Edits to a minibinder against a bacterial CENP-V/GFA domain-containing protein

The target is a bacterial CENP-V/GFA domain-containing protein.

Target sequence: MTYQGSCHCGAVTFTVDTDPPAEAMTCNCSHCARKGLTLTFVPAAQFTLESGQDHLRSYEFHKHRIDHQFCATCGTQPFAASTMPDGTEMRAVNLRCVPTVDIDALTITKVDGASF

Starting binder: GKEHERKVRLLARLLESSSLFMAFQIFMLMSYPGVDFSIIFDAFKELSKRDPVFRKLVEIAEKEGEKGAFRFLLKISEEELERRRRQ

The predicted pose of the binder on its target:
């Protein structure tokens, strides 16, 4: 199965070529908490950016190797990019941008990132 | 030191209560906010005392390093999702 997501204004759209997850993560680190990110990681091979590459902007901060992608028009972060140690490209999908996912039905792991 | 051991125990407890699918997700999230692989590897060793999947993971990490460990975690995460589809 597949699922689709977008930023709020619809300019950035993507497809993920796997079943929607039943589990996801949140993190209480300062960036994730401010955005309310509800994340699942998939290999980039399963992720297709369908539109809006020209609307995407990057945010990275020191000592963090994740490239947060947000829409320059509406500010929403639909996904982030990261890399496994072996070079495999990954996407962290913000499930709040996937309208077919019922956030309240997910089993959420609350990672205490601030304690690390 | 004491901070290393504290982080190892915190990570091991989180992983022990998590599915194999979530174990990979947690590692992807944790490896970038400053959690060193030595902490991750020691958490694997703690869990390997009572979980054969983590025992295998320790063996792979010793032979292939961090690259092999993450690759194996992705593999078992995908196998777990496939098992769930069949149920």
């Amino acid at each position: 199965m597949t699922y689709q997501g977008s930023c709020h204004c619809g300019a950035v759209t993507f497809t993920v070529d796997t079943d929607p997850p039943a589990e996801a993560m949140t993190c209480n680190c300062s960036h994730c908490a401010r955005k309310g990110l509800t994340l699942t990681f998939v290999p980039a091979a399963q992720f297709t950016l369908e539109s809006g590459q020209d609307h995407l902007r990057s945010y990275e901060f020191h000592k963090h190797r994740i490239d947060h992608q947000f829409c320059a028009t509406c500010g929403t972060q639909p996904f982030a990019a990261s890399t496994m140690p072996d070079g495999t490209e990954m996407r962290a999908v913000n499930l709040r941008c996937v309208p077919t996912v019922d956030i309240d039905a997910l089993t959420i792991t609350k990672v205490d990132g601030a304690s690390f | 030191g004491k901070e290393h051991e504290r982080k190892v125990r915190l990570l091991a407890r989180l992983l022990e209560s998590s599915s194999l699918f979530m174990a990979f997700q947690i590692f992807m999230l944790m490896s970038y906010p400053g959690v060193d692989f030595s902490i991750i590897f020691d958490a694997f060793k703690e869990l390997s005392k009572r979980d054969p999947v983590f025992r295998k993971l320790v063996e792979i990490a010793e032979k292939e390093g961090e690259k092999g460990a993450f690759r194996f975690l992705l593999k078992i995460s995908e196998e777990e999702l496939e098992r769930r589809r069949r149920q």

All structures and binding outcomes here are computed predictions, not measurements.

Q: How should the P33L+S77E variant rank in predicted binding against the starting binder, the initial reference?

A: Far above it, and it becomes the reference. In binder helix 2, Pro33 makes no lasting target contact, whereas Leu33 rests against target Cys27 and Cys29. Leucine probably helps by covering these nonpolar side chains and suiting a helix better than proline. Binder position 77 stays off the target, though its contribution cannot be separated.

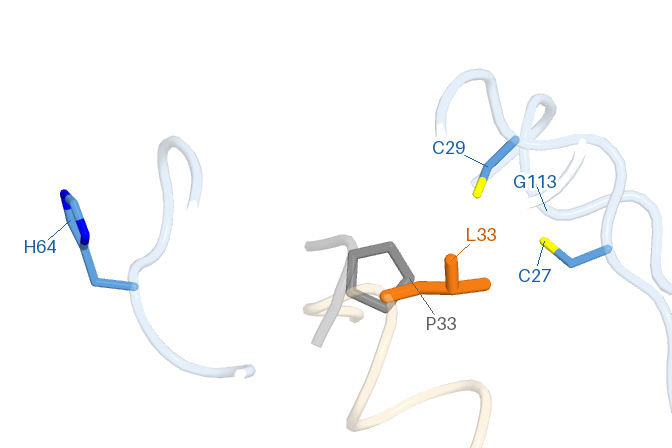
P33L is shown with the old side chain gray, the new one orange, and target Cys27, Cys29, His64 and Gly113 blue. Only one of the repeated predictions is pictured each time, with dashes for its possible hydrogen bonds; only those that persist from model to model count as bonds in the text.

Q: Is S19Y+Y32H+F70M+R71N a predicted upgrade?

A: No, more of a sidegrade, so the reference stays. The binder gives up Ser19's hydrogen bond to target Glu23 and Arg71's salt bridge to target Asp86, while its His32 and Met70 reach fewer partners. A new hydrogen bond from binder Ser31 to target Arg65 may partly compensate.

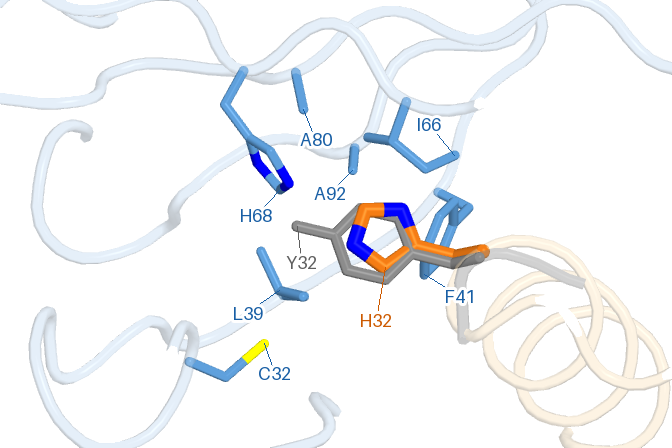
Y32H is shown with target Leu39, Phe41, Ile66, His68 and Ala92.

Q: So if I introduce L33W+K67N, does predicted binding go down?

A: Yes, it drops. Binder Trp33 keeps target Cys29 but trades Cys27 for Gly113 and Phe116, suggesting that the broad ring fits the cysteine pair poorly. Binder Asn67 adds a hydrogen bond to the backbone of target Asp86 but removes a positive charge near that acid, which may also matter.

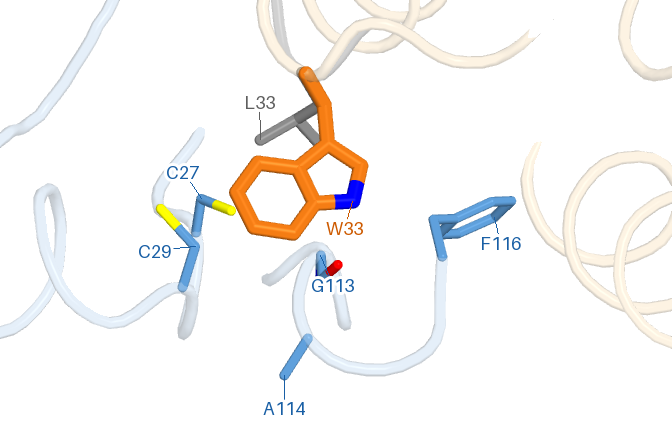
L33W is shown with target Cys27, Cys29, Gly113 and Phe116.

Q: Real talk, is S17N+S31M+Y32W+S48A bad news for predicted binding?

A: No, it's neutral news, and the edits are not kept. Binder Trp32 occupies Tyr32's largely hydrophobic site around target Phe41 and Ile66, adding Ala80 but losing the hydrogen bond to His68. Binder Met31 reaches target Pro85, while positions 17 and 48 stay off the interface. The extra packing brings no evident net benefit.

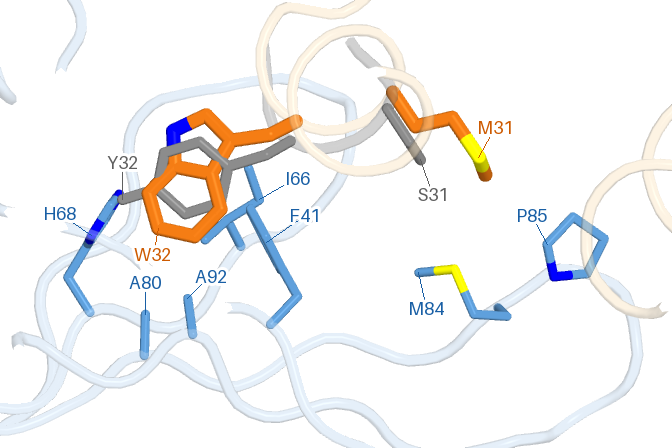
Y32W+S31M is shown with target Phe41, Ile66, His68, Ala80 and Pro85.

Q: In which direction is K2R+F21Y+Y32S+L81R predicted to shift affinity?

A: Upward; affinity likely rises, and this variant becomes the reference. Binder Ser32 sheds most of tyrosine's packing but keeps target Ile66 and forms a backbone-to-backbone hydrogen bond with target Arg65, perhaps because a small residue lets that loop approach. Binder Tyr21 lies against target Glu23 as phenylalanine did, Arg81 grazes target Thr18, and Arg2 has no partner. No single edit can be credited.

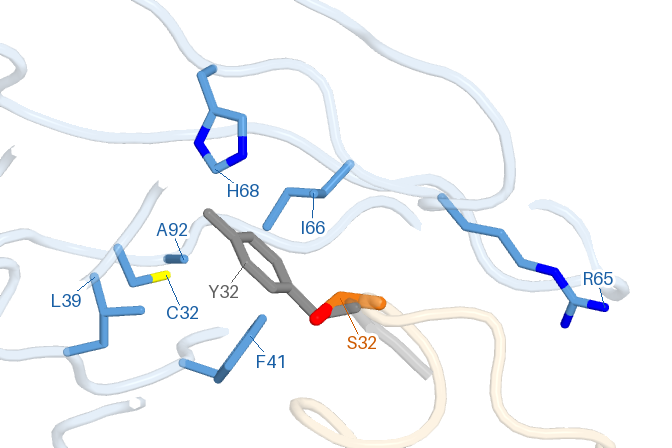
Y32S is shown with target Leu39, Phe41, Arg65, Ile66 and His68.

Q: How should S32I+L33P+I76L+R81L rank against the reference in predicted binding?

A: Far below it. The binder shifts position, with Ile32 now on target Gly113 and Pro33 on target His62, losing the Arg65 bond and the cysteine packing. Binder Leu76 is off the interface and Leu81 only brushes target Glu23. Proline, lacking a backbone amide hydrogen, may distort the end of helix 2.

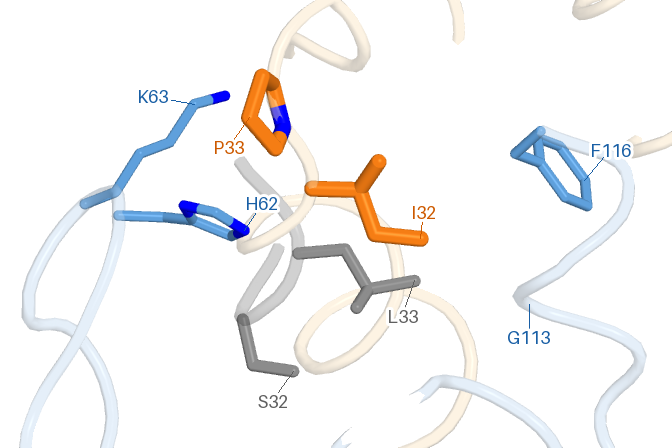
S32I+L33P is shown with target His62, Lys63, Gly113 and Phe116, the old binder overlaid on the new pose.

Q: Is M30A+S31H+S32N+F44M a predicted upgrade?

A: No, a sidegrade, and the reference stands. Binder His31 hydrogen-bonds to target Arg65, and Asn32 to target Ser82. Against these gains, binder Ala30 cannot reach target Phe116 as methionine did, and Leu33 loses target Cys29, so the effects may cancel. Binder Met44 stays clear of the target.

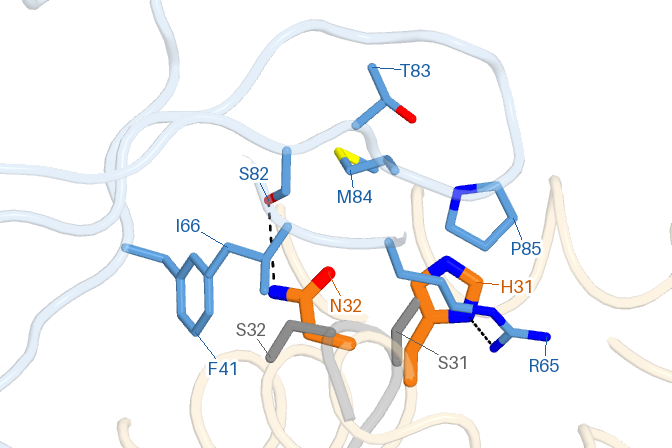
S32N+S31H is shown with target Phe41, Arg65, Ile66, Ser82 and Pro85.

Q: So if I introduce only M30A+S31H, does predicted binding go down?

A: No, it holds steady, leaving the reference in place. Binder Ala30 again loses target Phe116, while His31 hydrogen-bonds to target Arg65, which serine merely skimmed. Either the edits offset each other or neither matters much.

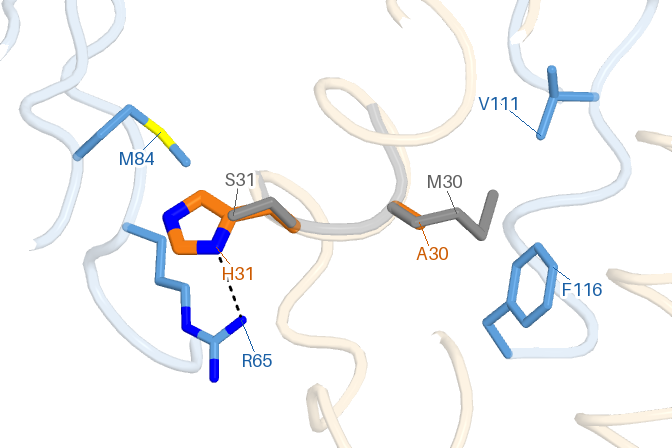
S31H+M30A is shown with target Arg65, Met84, Val111 and Phe116.

Q: Real talk, is Y21W+S31H+E46L+L73V bad news for predicted binding?

A: Yes, it suffers. Binder Trp21 adds target Pro21 and His31 bonds to target Arg65 and Thr83, but binder Phe24, Gln25 and Phe27 each lose a packing partner. The larger ring may nudge helix 2. Binder Leu46 and Val73 lie off the interface and could instead affect the fold.

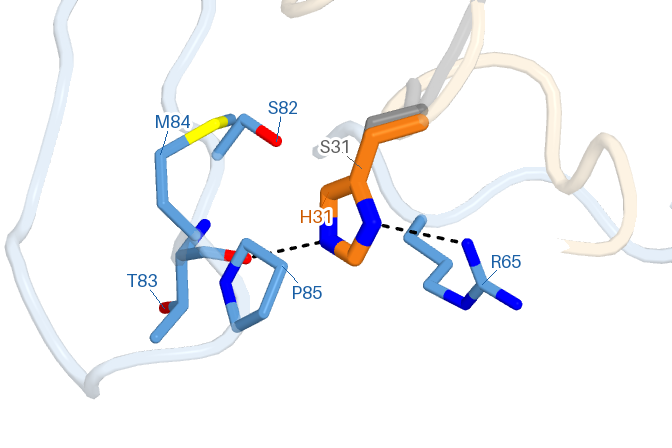
S31H is shown with target Arg65, Thr83, Met84 and Pro85.

Q: In which direction is M22H+L33S predicted to shift affinity?

A: Downward; affinity likely drops. Binder His22 keeps target Glu23 but loses Met25, and binder Ser33 leaves the cysteine pair, only grazing target Lys63 and His64. Both edits replace a hydrophobic side chain with a polar one at a nonpolar surface, so either could be responsible.

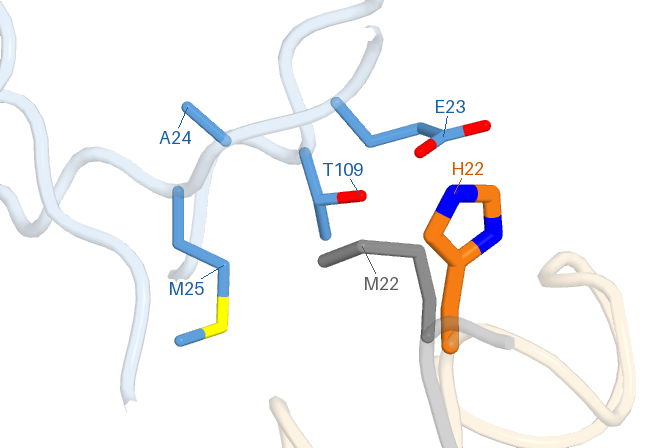
M22H is shown with target Glu23, Ala24, Met25 and Thr109.

Q: How should S32F+R81L rank against the reference in predicted binding?

A: Below it. Binder Phe32 settles against target Phe41, Ile66 and His68 but forfeits the backbone bond to Arg65, which may be worth more than aromatic packing. Binder Leu81 also loses arginine's charge and faint touch on target Thr18, so the cause remains open.

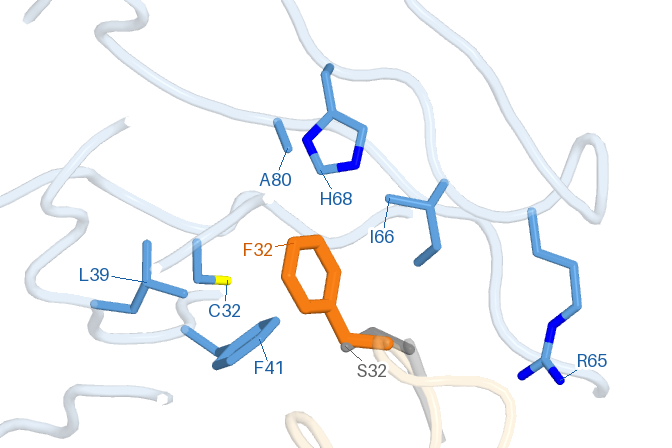
S32F is shown with target Phe41, Arg65, Ile66 and His68.

Q: Is L10F+S31E+F70Y+R81Q a predicted upgrade?

A: No, a downgrade. Binder Glu31 gains a salt bridge to target Arg65, but Tyr70 loses target Met90, perhaps because its hydroxyl suits that greasy patch poorly. Binder Arg71's bridge to target Asp86 and Leu33's contact with target Cys29 also go. Binder Phe10 and Gln81 keep their predecessors' neighbours.

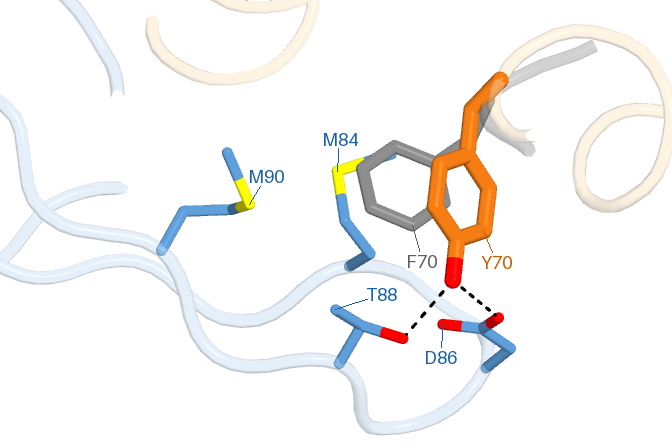
F70Y is shown with target Met84, Asp86, Thr88 and Met90.

Q: So if I introduce L33I+F70V, does predicted binding go down?

A: Yes, it drops. Binder Ile33, branched nearer the backbone than leucine, misses both target cysteines, suggesting that shape matters alongside hydrophobicity. The shorter binder Val70 swaps target Thr88 and Met90 for Pro85 and Asp86, and binder Arg71's salt bridge disappears. Either edit could contribute.

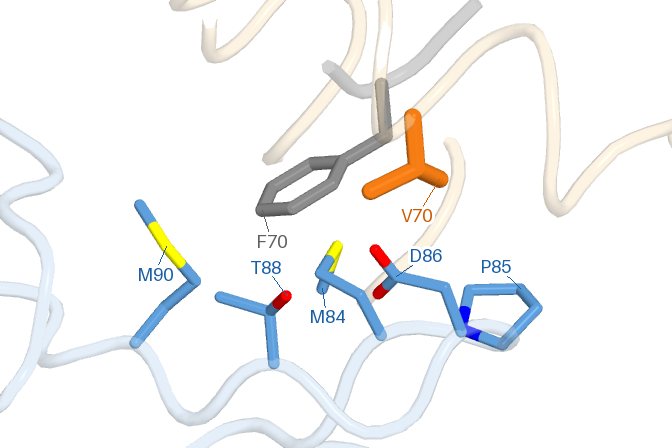
F70V is shown with target Met84, Pro85, Asp86, Thr88 and Met90.

Q: Real talk, is L33P+R81L bad news for predicted binding?

A: Yes, it suffers badly. The binder moves again, its Pro33 leaving the cysteines for target His62 and its Ser19 and Met22 letting go of target Glu23. Binder Leu81 has no lasting partner. Since S32F+R81L costs less, proline is the likelier main cause.

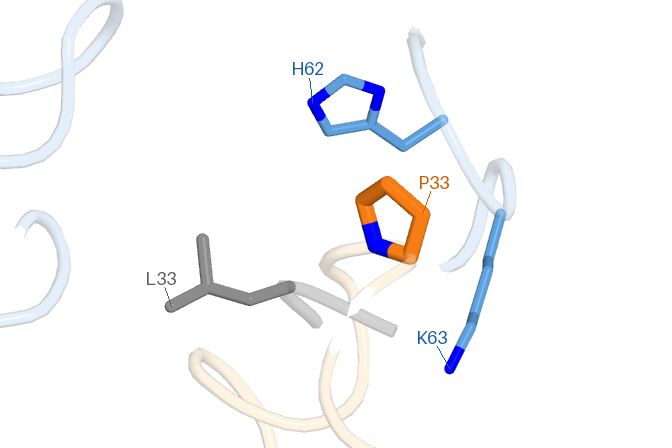
L33P is shown with target His62 and Lys63, the old binder overlaid on the new pose.

Q: In which direction is M30A+S31H+A69V+E78A predicted to shift affinity?

A: Downward; affinity likely drops. Binder Ala30 loses target Phe116, and His31 bonds to target Arg65 through its backbone only. Because M30A+S31H alone is neutral, the added helix 5 edits are implicated. Neither touches the target, so contacts offer no clear explanation.

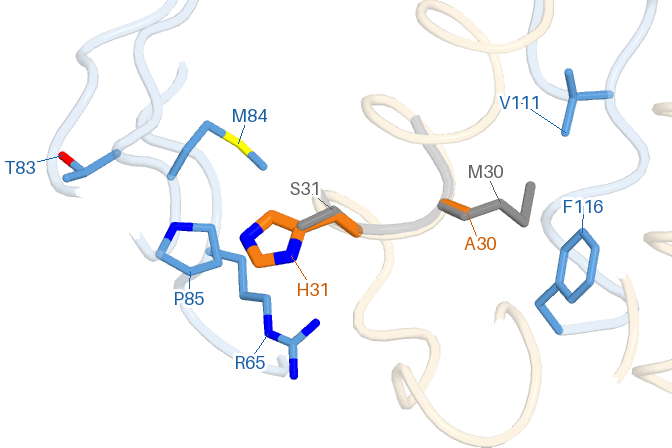
S31H+M30A is shown with target Arg65, Met84, Pro85 and Phe116.

Q: How should V35Y+R85A rank against the reference in predicted binding?

A: Far below it. In the binder loop after helix 2, Tyr35 keeps target Phe116 and hydrogen-bonds to the backbone of Gly113, but binder Leu33 loses both cysteines, possibly displaced by the ring. Binder Ala85 also loses arginine's salt bridge to target Asp19. Either loss could account for the fall.

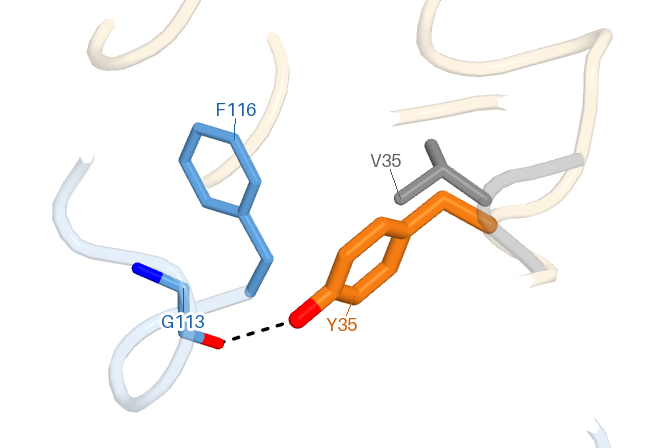
V35Y is shown with target Gly113 and Phe116.

The best design overall carries P33L+S77E and K2R+F21Y+Y32S+L81R, and its predicted binding is far better than the starting binder's.

Final binder: GREHERKVRLLARLLESSSLYMAFQIFMLMSSLGVDFSIIFDAFKELSKRDPVFRKLVEIAEKEGEKGAFRFLLKIEEEERERRRRQ

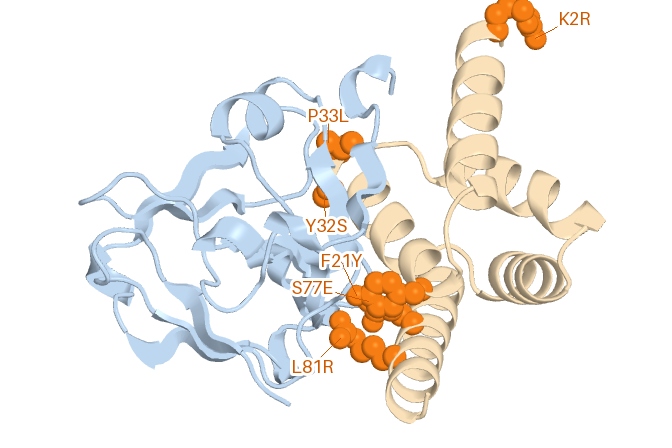
The final complex is shown with the target pale blue, the binder pale orange, and side chains that differ from the start as orange spheres.

The predictions favor an interface built around binder helix 2, with hydrophobic Met22, Phe24, Phe27, Met28 and Leu29 covering target Met25, Phe41, Met84 and Met90, and binder Gln25 bonding to the backbone of target Phe41. Binder Leu10, Leu11 and Val35 gather around target Phe116. The clearest preference is for leucine at binder position 33, against target Cys27 and Cys29. A small polar residue at binder position 32 and arginine at 81 also appear favored, although neither is tested alone.

On binder helix 5, the predictions lean toward keeping Phe70 against target Met84 and Met90, and Arg71, Arg84 and Arg85 opposite target Asp86, Glu23 and Asp19, though one variant replaces Phe70 and Arg71 without net cost. Binder positions 30 and 31 look tolerant. The predictions disfavor variants with tryptophan, serine, isoleucine or especially proline at 33, as well as a bulky residue at 35 combined with loss of Arg85. Added contacts alone do not reliably improve predicted binding.